Fitting a minibinder to an anti-sigma factor antagonist

An arginine sits in a short loop of the target, an anti-sigma factor antagonist from a Bacteroidota bacterium, next to a stretch of largely hydrophobic helical surface. An 89-residue minibinder covers this site with its first and third helices.

Target: MSFNPDLNMTYSQEQHGKVLVFRLEGSLMGDTTQQQFKETLLRLLDAGQKNFILDMSAVRNVNSSGLGSLITLFSRTRSAGGEFILAALPANVRNLLHITRLDTVFTIKESVAEALQSVQ

Starting binder: MELSLIEELKYIFDAFKNFLKDLKKESKKKPGKKKAKRYIKLMSKLIKKISKVIKKHSKGKISDEELKKRFDKYLKELVGVIKKLIKSQ

Here is the predicted structure of the unmutated complex.
């Protein structure tokens, strides 16, 4: 399947001390890459990784499947005693979290740098 | 891009249904977590209440405004259950 940033996502990861930063690009629309991303984070959590930051600055869209995955990852990470932080939210994603009231649940930071400071 | 009221509420509803589905899968993999089962039951009840309100609206029995009001009430309760689940860890 060809990459279409309105329908698909890509991601990369980088370790920053005890924190793993994921940089997301495109759209969280329930495609195969989104499922792989979710399963990767769940395996890392089961293996002892506790702190995750999602750089969402290049995210275009999030549908209900994508939002559900974010809730799952947040809940699982916090249940394990870790931190799951959404950073650099585009305006449309911020509005989505507001209308769903999940802005009162998620830990949200304006930038990756701010998020890193909050868990160090 | 703006969504109609119904599309927006369905979007929200489906997101929480997806979360509940994941929670049920996790509960089966790790059956020793009794607190997760309680929260699954609470969320299932709330999702059922939301489904009934949406159905009443689709039949013309309540207005758009009343749908939003009742949906917002149950949405606040769902978010509250998520916060309790996290705190109970």
């Amino acid at each position: 399947m060809s990459f279409n940033p309105d329908l698909n996502m890509t991601y990369s990861q980088e370790q920053h001390g005890k924190v793993l930063v994921f940089r997301l690009e495109g759209s969280l629309m329930g495609d195969t890459t989104q499922q792989q991303f979710k399963e990767t984070l769940l395996r890392l959590l089961d293996a002892g990784q506790k702190n995750f930051i999602l750089d969402m600055s290049a995210v275009r869209n999030v549908n209900s499947s994508g939002l559900g995955s974010l809730i799952t990852l947040f809940s699982r990470t916090r249940s394990a005693g870790g931190e799951f932080i959404l950073a650099a939210l585009p305006a449309n994603v911020r509005n989505l979290l507001h209308i769903t009231r999940l802005d009162t649940v998620f830990t949200i930071k304006e930038s990756v740098a701010e998020a890193l400071q909050s868990v160090q | 891009m703006e969504l109609s009221l119904i599309e927006e509420l369905k979007y929200i509803f489906d997101a929480f249904k997806n979360f509940l589905k994941d929670l049920k899968k996790e509960s089966k993999k790790k059956p020793g977590k009794k607190k997760a089962k309680r929260y699954i039951k609470l969320m299932s009840k709330l999702i059922k209440k939301i489904s009934k309100v949406i159905k009443k609206h689709s039949k013309g029995k309540i207005s758009d405004e009343e749908l939003k009001k009742r949906f917002d009430k149950y949405l606040k309760e769902l978010v509250g259950v998520i916060k309790k689940l996290i705190k109970s860890q």

All structures and changes in binding here are computed, and none has been confirmed by measurement. Each mutant carries edits to the binder and is compared with the parent, the best design up to that point.

Does Leu85Tyr reduce the binder's affinity for the target? Result: no, predicted affinity stays about the same, and the parent stands. Leucine and tyrosine both just graze the target's Ser75 from helix 3, so the ring adds little.

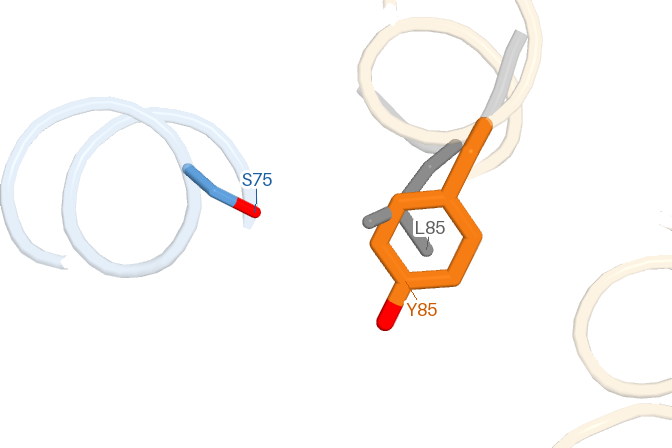
Leu85Tyr near Ser75, with the old side chain gray, the new one orange and target residues blue. Dashes in these pictures mark polar contacts in a single prediction; the discussion ignores those that don't recur across predictions.

Is Glu26Arg good or bad for binding? Result: bad, by prediction, so it is dropped. In helix 1, Glu26 forms a salt bridge with the target's Arg76. Arginine puts a positive charge beside that positive charge, probably trading attraction for repulsion.

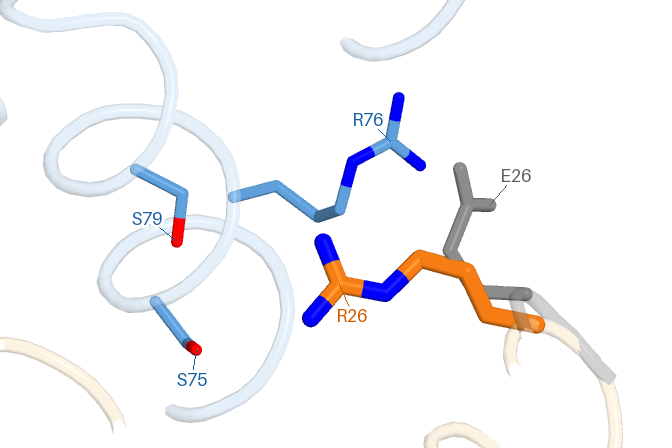
Glu26Arg with the target's Ser75, Arg76 and Ser79.

Is Tyr11Phe predicted to strengthen or weaken binding? Result: to strengthen it, and this mutant becomes the parent. The helix 1 tyrosine hydrogen-bonds to the target's backbone at Val62 and Asn63 and rests against Asn63, Ser64 and Leu96. Phenylalanine gives up those bonds but keeps the packing and extends it to Val62 and Leu67. The pocket seems to value a snug nonpolar ring over a hydroxyl.

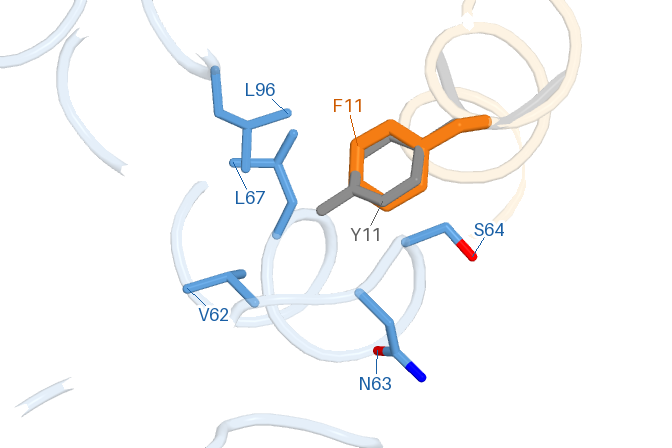
Tyr11Phe among the target's Val62, Asn63, Ser64, Leu67 and Leu96.

Should Ile12Thr bind worse than the parent? Result: no, it should bind better, and it is carried forward. Isoleucine touches the target's Ile99 and Thr100, while threonine keeps only Thr100. The binder's Phe11 now reaches Thr100 too, so the smaller neighbor may let the ring settle in.

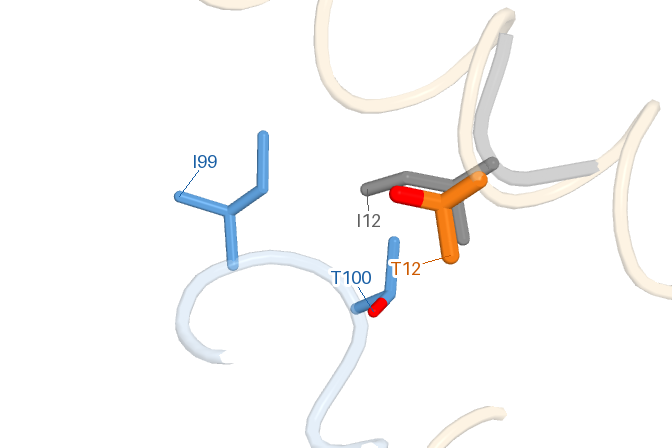
Ile12Thr beside the target's Ile99 and Thr100.

Does Ile86Asn lower affinity? Result: no, computed affinity is much the same, and Ile86 stays. Near the end of helix 3, isoleucine lies against the target's Phe74, Ser75 and Arg78. Asparagine loses Phe74 but hydrogen-bonds to Ser75, perhaps an even exchange. A hydrogen bond from the binder's Lys83 to the target's Thr104 also disappears.

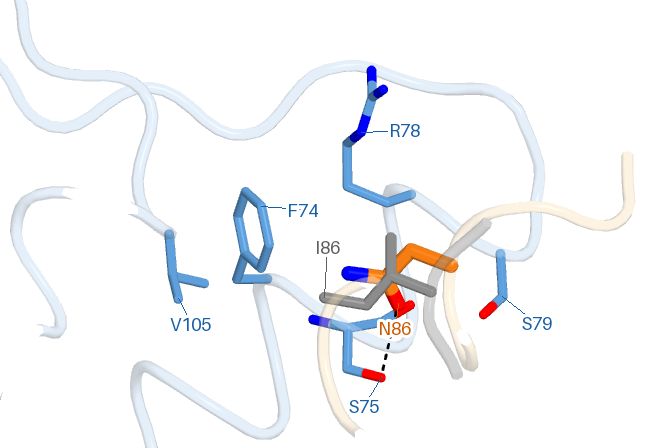
Ile86Asn with the target's Phe74, Ser75 and Arg78.

Good or bad for binding: Leu75Met? Result: predicted to be bad, so the leucine remains. From helix 3, Leu75 leans on the target's loop arginine, Arg101, whose long stem offers nonpolar surface. The more flexible methionine leaves it and only brushes Thr100. The binder's Val79 gains contact with Val105, but its Lys68 comes close to the like-charged Arg101, and the Lys83 hydrogen bond is lost.

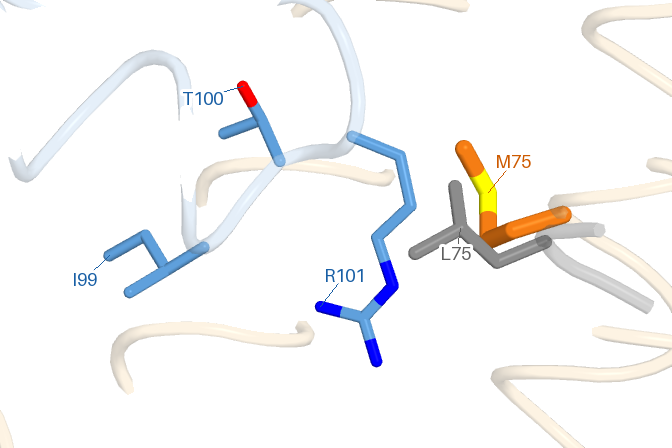
Leu75Met near the target's Ile99, Thr100 and Arg101.

Will Ile82Gly strengthen or weaken binding? Result: it is predicted to weaken it greatly, and is discarded. Ile82 makes only glancing contact with the target's Val105, and glycine makes no lasting contact. Even with the Lys83 bond gone, that hardly explains such a drop. Glycine may destabilize helix 3 or leave a hole in the binder's own packing.

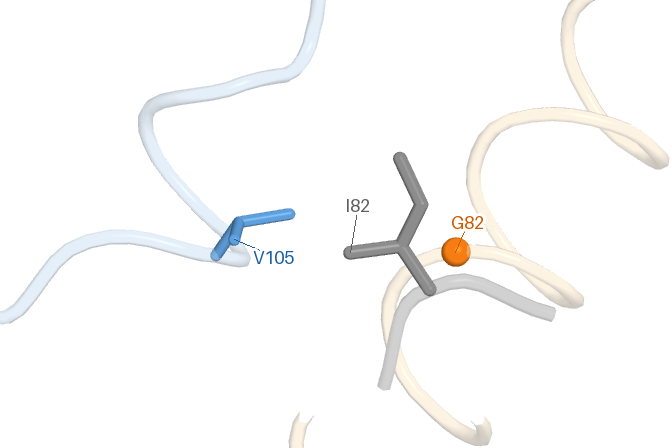
Ile82Gly beside the target's Val105.

Should a mutant with Thr12Val, Ala15Tyr and Phe19Asn bind worse than the parent? Result: yes, it is expected to bind far worse, and none of the edits is kept. In the parent, Thr12 meets the target's Thr100, Ala15 fits against Ser64 and Leu67, and Phe19 covers Ile71, Thr72 and Ser75. The mutant cannot be placed reliably on the target. Crowding at position 15 and a lost ring at 19 are plausible causes, but cannot be separated.

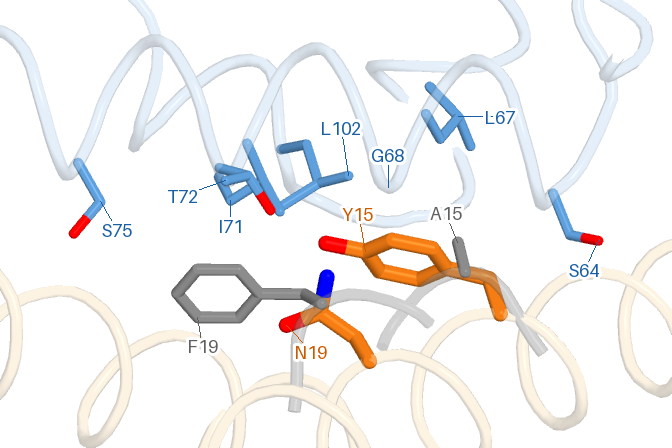
Ala15Tyr and Phe19Asn facing the target's Ser64, Leu67, Ile71, Thr72 and Ser75.

Do Phe19Met, Asp22Gly and Glu26Leu together reduce affinity? Result: yes, sharply in the prediction, so the parent holds. Methionine keeps the target's Ile71 and makes a backbone hydrogen bond with Thr72, but loses Ser75. Glycine gives up Asp22's salt bridge to Lys38 and hydrogen bond to Thr72. Leucine touches Arg76 without pairing with its charge, and the Lys83 bond goes too. The blame could lie with any of these.

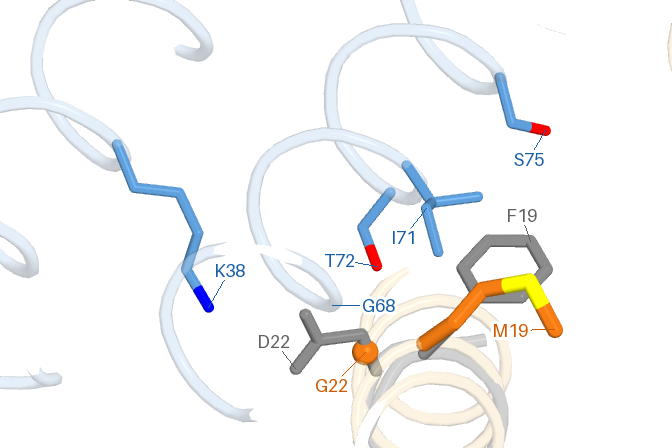
Phe19Met and Asp22Gly with the target's Lys38, Ile71, Thr72 and Ser75.

Is Glu8Val good or bad for binding? Result: neither, as computed, and Glu8 stays. Both side chains rest on the target's Ile99 from early in helix 1, so the charge seems unimportant. Elsewhere, Val79 gains the target's Val105, while Phe11 loses Thr100 and Lys83 its hydrogen bond.

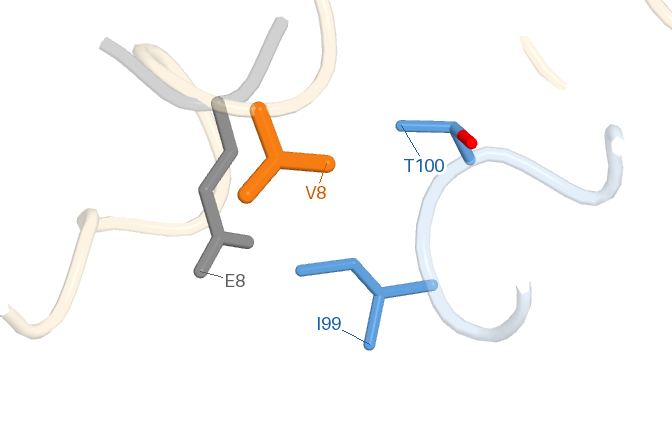
Glu8Val near the target's Ile99 and Thr100.

Does the prediction for Glu26Tyr show stronger or weaker binding? Result: stronger, making this the new parent. The salt bridge to the target's Arg76 goes, though a backbone hydrogen bond links the two residues. Tyrosine reaches across to lie against Leu42 and hydrogen-bond to Glu39. A neutral ring with a polar tip apparently suits this mixed surface better than either charge tried. The Lys83 bond is lost here as well, suggesting it is dispensable.

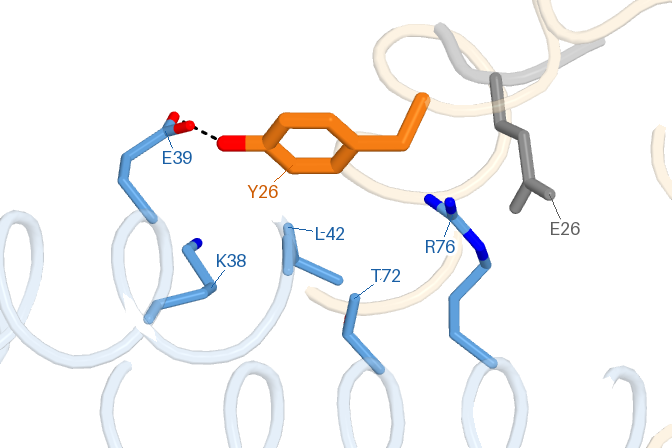
Glu26Tyr with the target's Glu39, Leu42 and Arg76.

Would Glu8Arg, Phe16Leu and Asp72Asn together bind worse than the parent? Result: yes, modelled binding is weaker, and the mutant is set aside. Arg8 still touches the target's Ile99. Position 16, in helix 1, shifts its faint contacts from Thr100 and Leu102 to Ile71 and Leu102. In helix 3, asparagine loses the salt bridge that the parent's Asp72 makes with Arg101. Leu75 also leaves Arg101 and Phe11 leaves Thr100, although Tyr26 and Gln89 gain contacts. A looser hold around the loop may be responsible, but no edit is isolated.

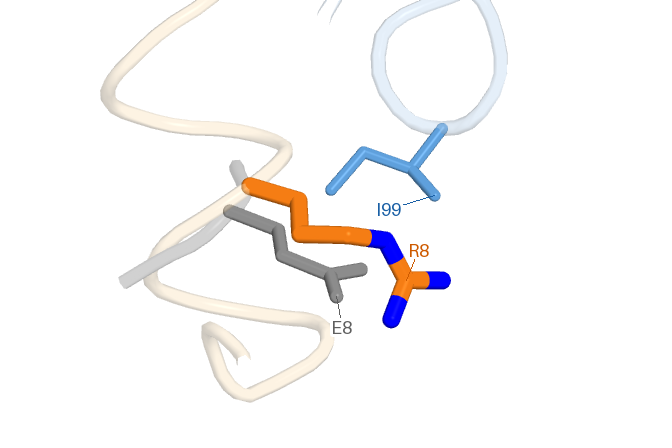
Glu8Arg beside the target's Ile99.

Does Lys76Gln cost any affinity? Result: no, the prediction is essentially unchanged, as is the parent. This helix 3 lysine starts out near the target's Arg101, but in the current parent it has no persistent target contact, and neither does glutamine. There seems to be little repulsion to relieve.

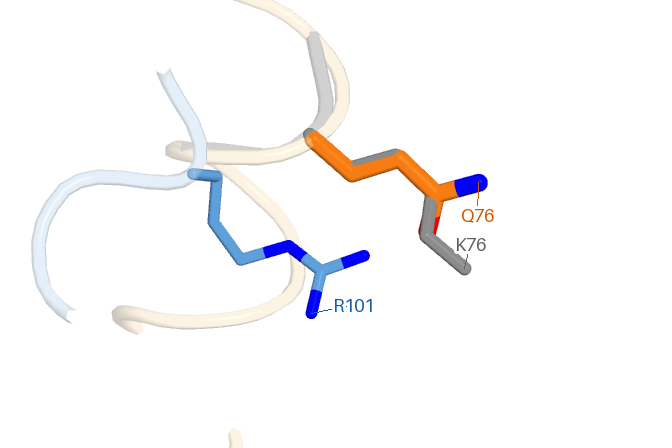
Lys76Gln and the target's Arg101.

Good or bad for binding: Phe16Glu? Result: very bad, by prediction, and it is rejected. Phe16 only skims the target's Thr100 and Leu102, yet with glutamate no dependable bound arrangement emerges. A charge beside the nonpolar Leu102 is probably costly, and the ring may also support the binder's fold.

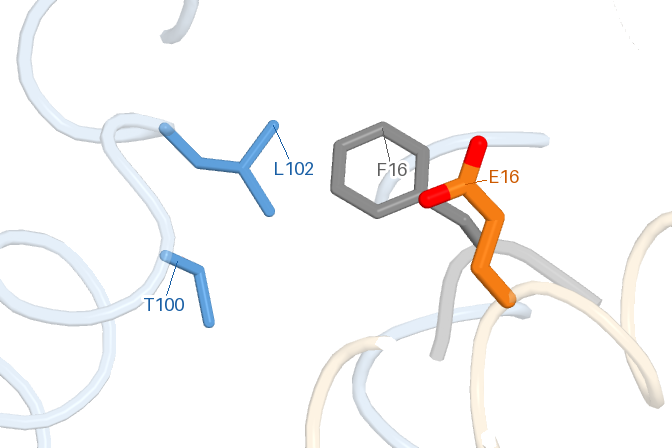
Phe16Glu laid onto the parent's pose, with the target's Thr100 and Leu102.

Are Phe16Tyr, Tyr39Leu and Leu85Tyr together predicted to strengthen or weaken binding? Result: to strengthen it, and all three pass into the new parent. Tyr16 settles against the target's Leu102 and hydrogen-bonds to the backbone of Thr100. The binder's position 39, in helix 2, has no regular target contact either way, and position 85 still just grazes Ser75 and Ser79. The binder's Gln89 gains a hydrogen bond to Ser79. Tyr16, which keeps the ring and adds a polar anchor, is a plausible contributor, but it is never tested alone.

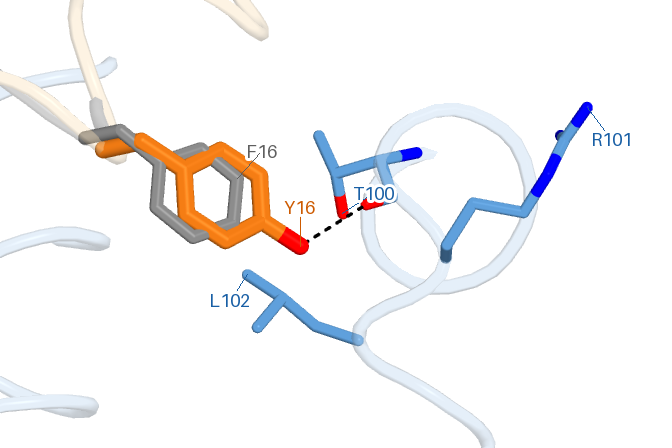
Phe16Tyr with the target's Thr100, Arg101 and Leu102.

Should Ser58Lys bind worse than the parent? Result: no, it should bind about as well, and Ser58 stays. Neither side chain engages the target from this spot in helix 2.

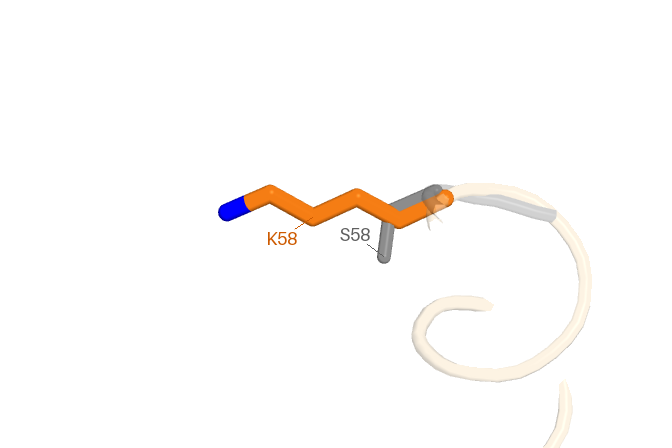
Ser58Lys, with no target residue close enough to draw.

The best design overall carries Tyr11Phe, Ile12Thr, Phe16Tyr, Glu26Tyr, Tyr39Leu and Leu85Tyr. It is predicted to bind far better than the starting binder, with a confidently modelled interface.

Final binder: MELSLIEELKFTFDAYKNFLKDLKKYSKKKPGKKKAKRLIKLMSKLIKKISKVIKKHSKGKISDEELKKRFDKYLKELVGVIKKYIKSQ

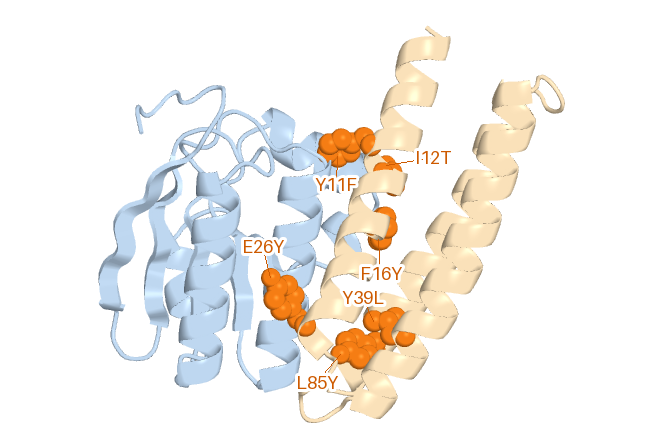
The final complex, with the target pale blue, the binder pale orange and side chains that differ from the start as orange spheres.

The predictions favor an interface carried mainly by aromatic rings along helix 1. Position 11 prefers phenylalanine against the target's Leu67 and Leu96, with a modest threonine beside it at 12. Position 26 prefers tyrosine, spanning the target's Glu39 and Leu42. Less certainly, since the evidence comes from combined edits, they favor tyrosine at 16 by Thr100 and Leu102, a small residue at 15, phenylalanine at 19 over Ile71, and aspartate at 22 to pair with Lys38.

On helix 3, they favor leucine at 75 against the target's Arg101 and keeping isoleucine at 82. Binder positions 8, 58, 76, 85 and 86 tolerate the single edits tried. The things to avoid are a positive charge at 26 beside the target's Arg76, a negative charge at 16, and glycine at 82, where even a residue that scarcely meets the target appears to matter.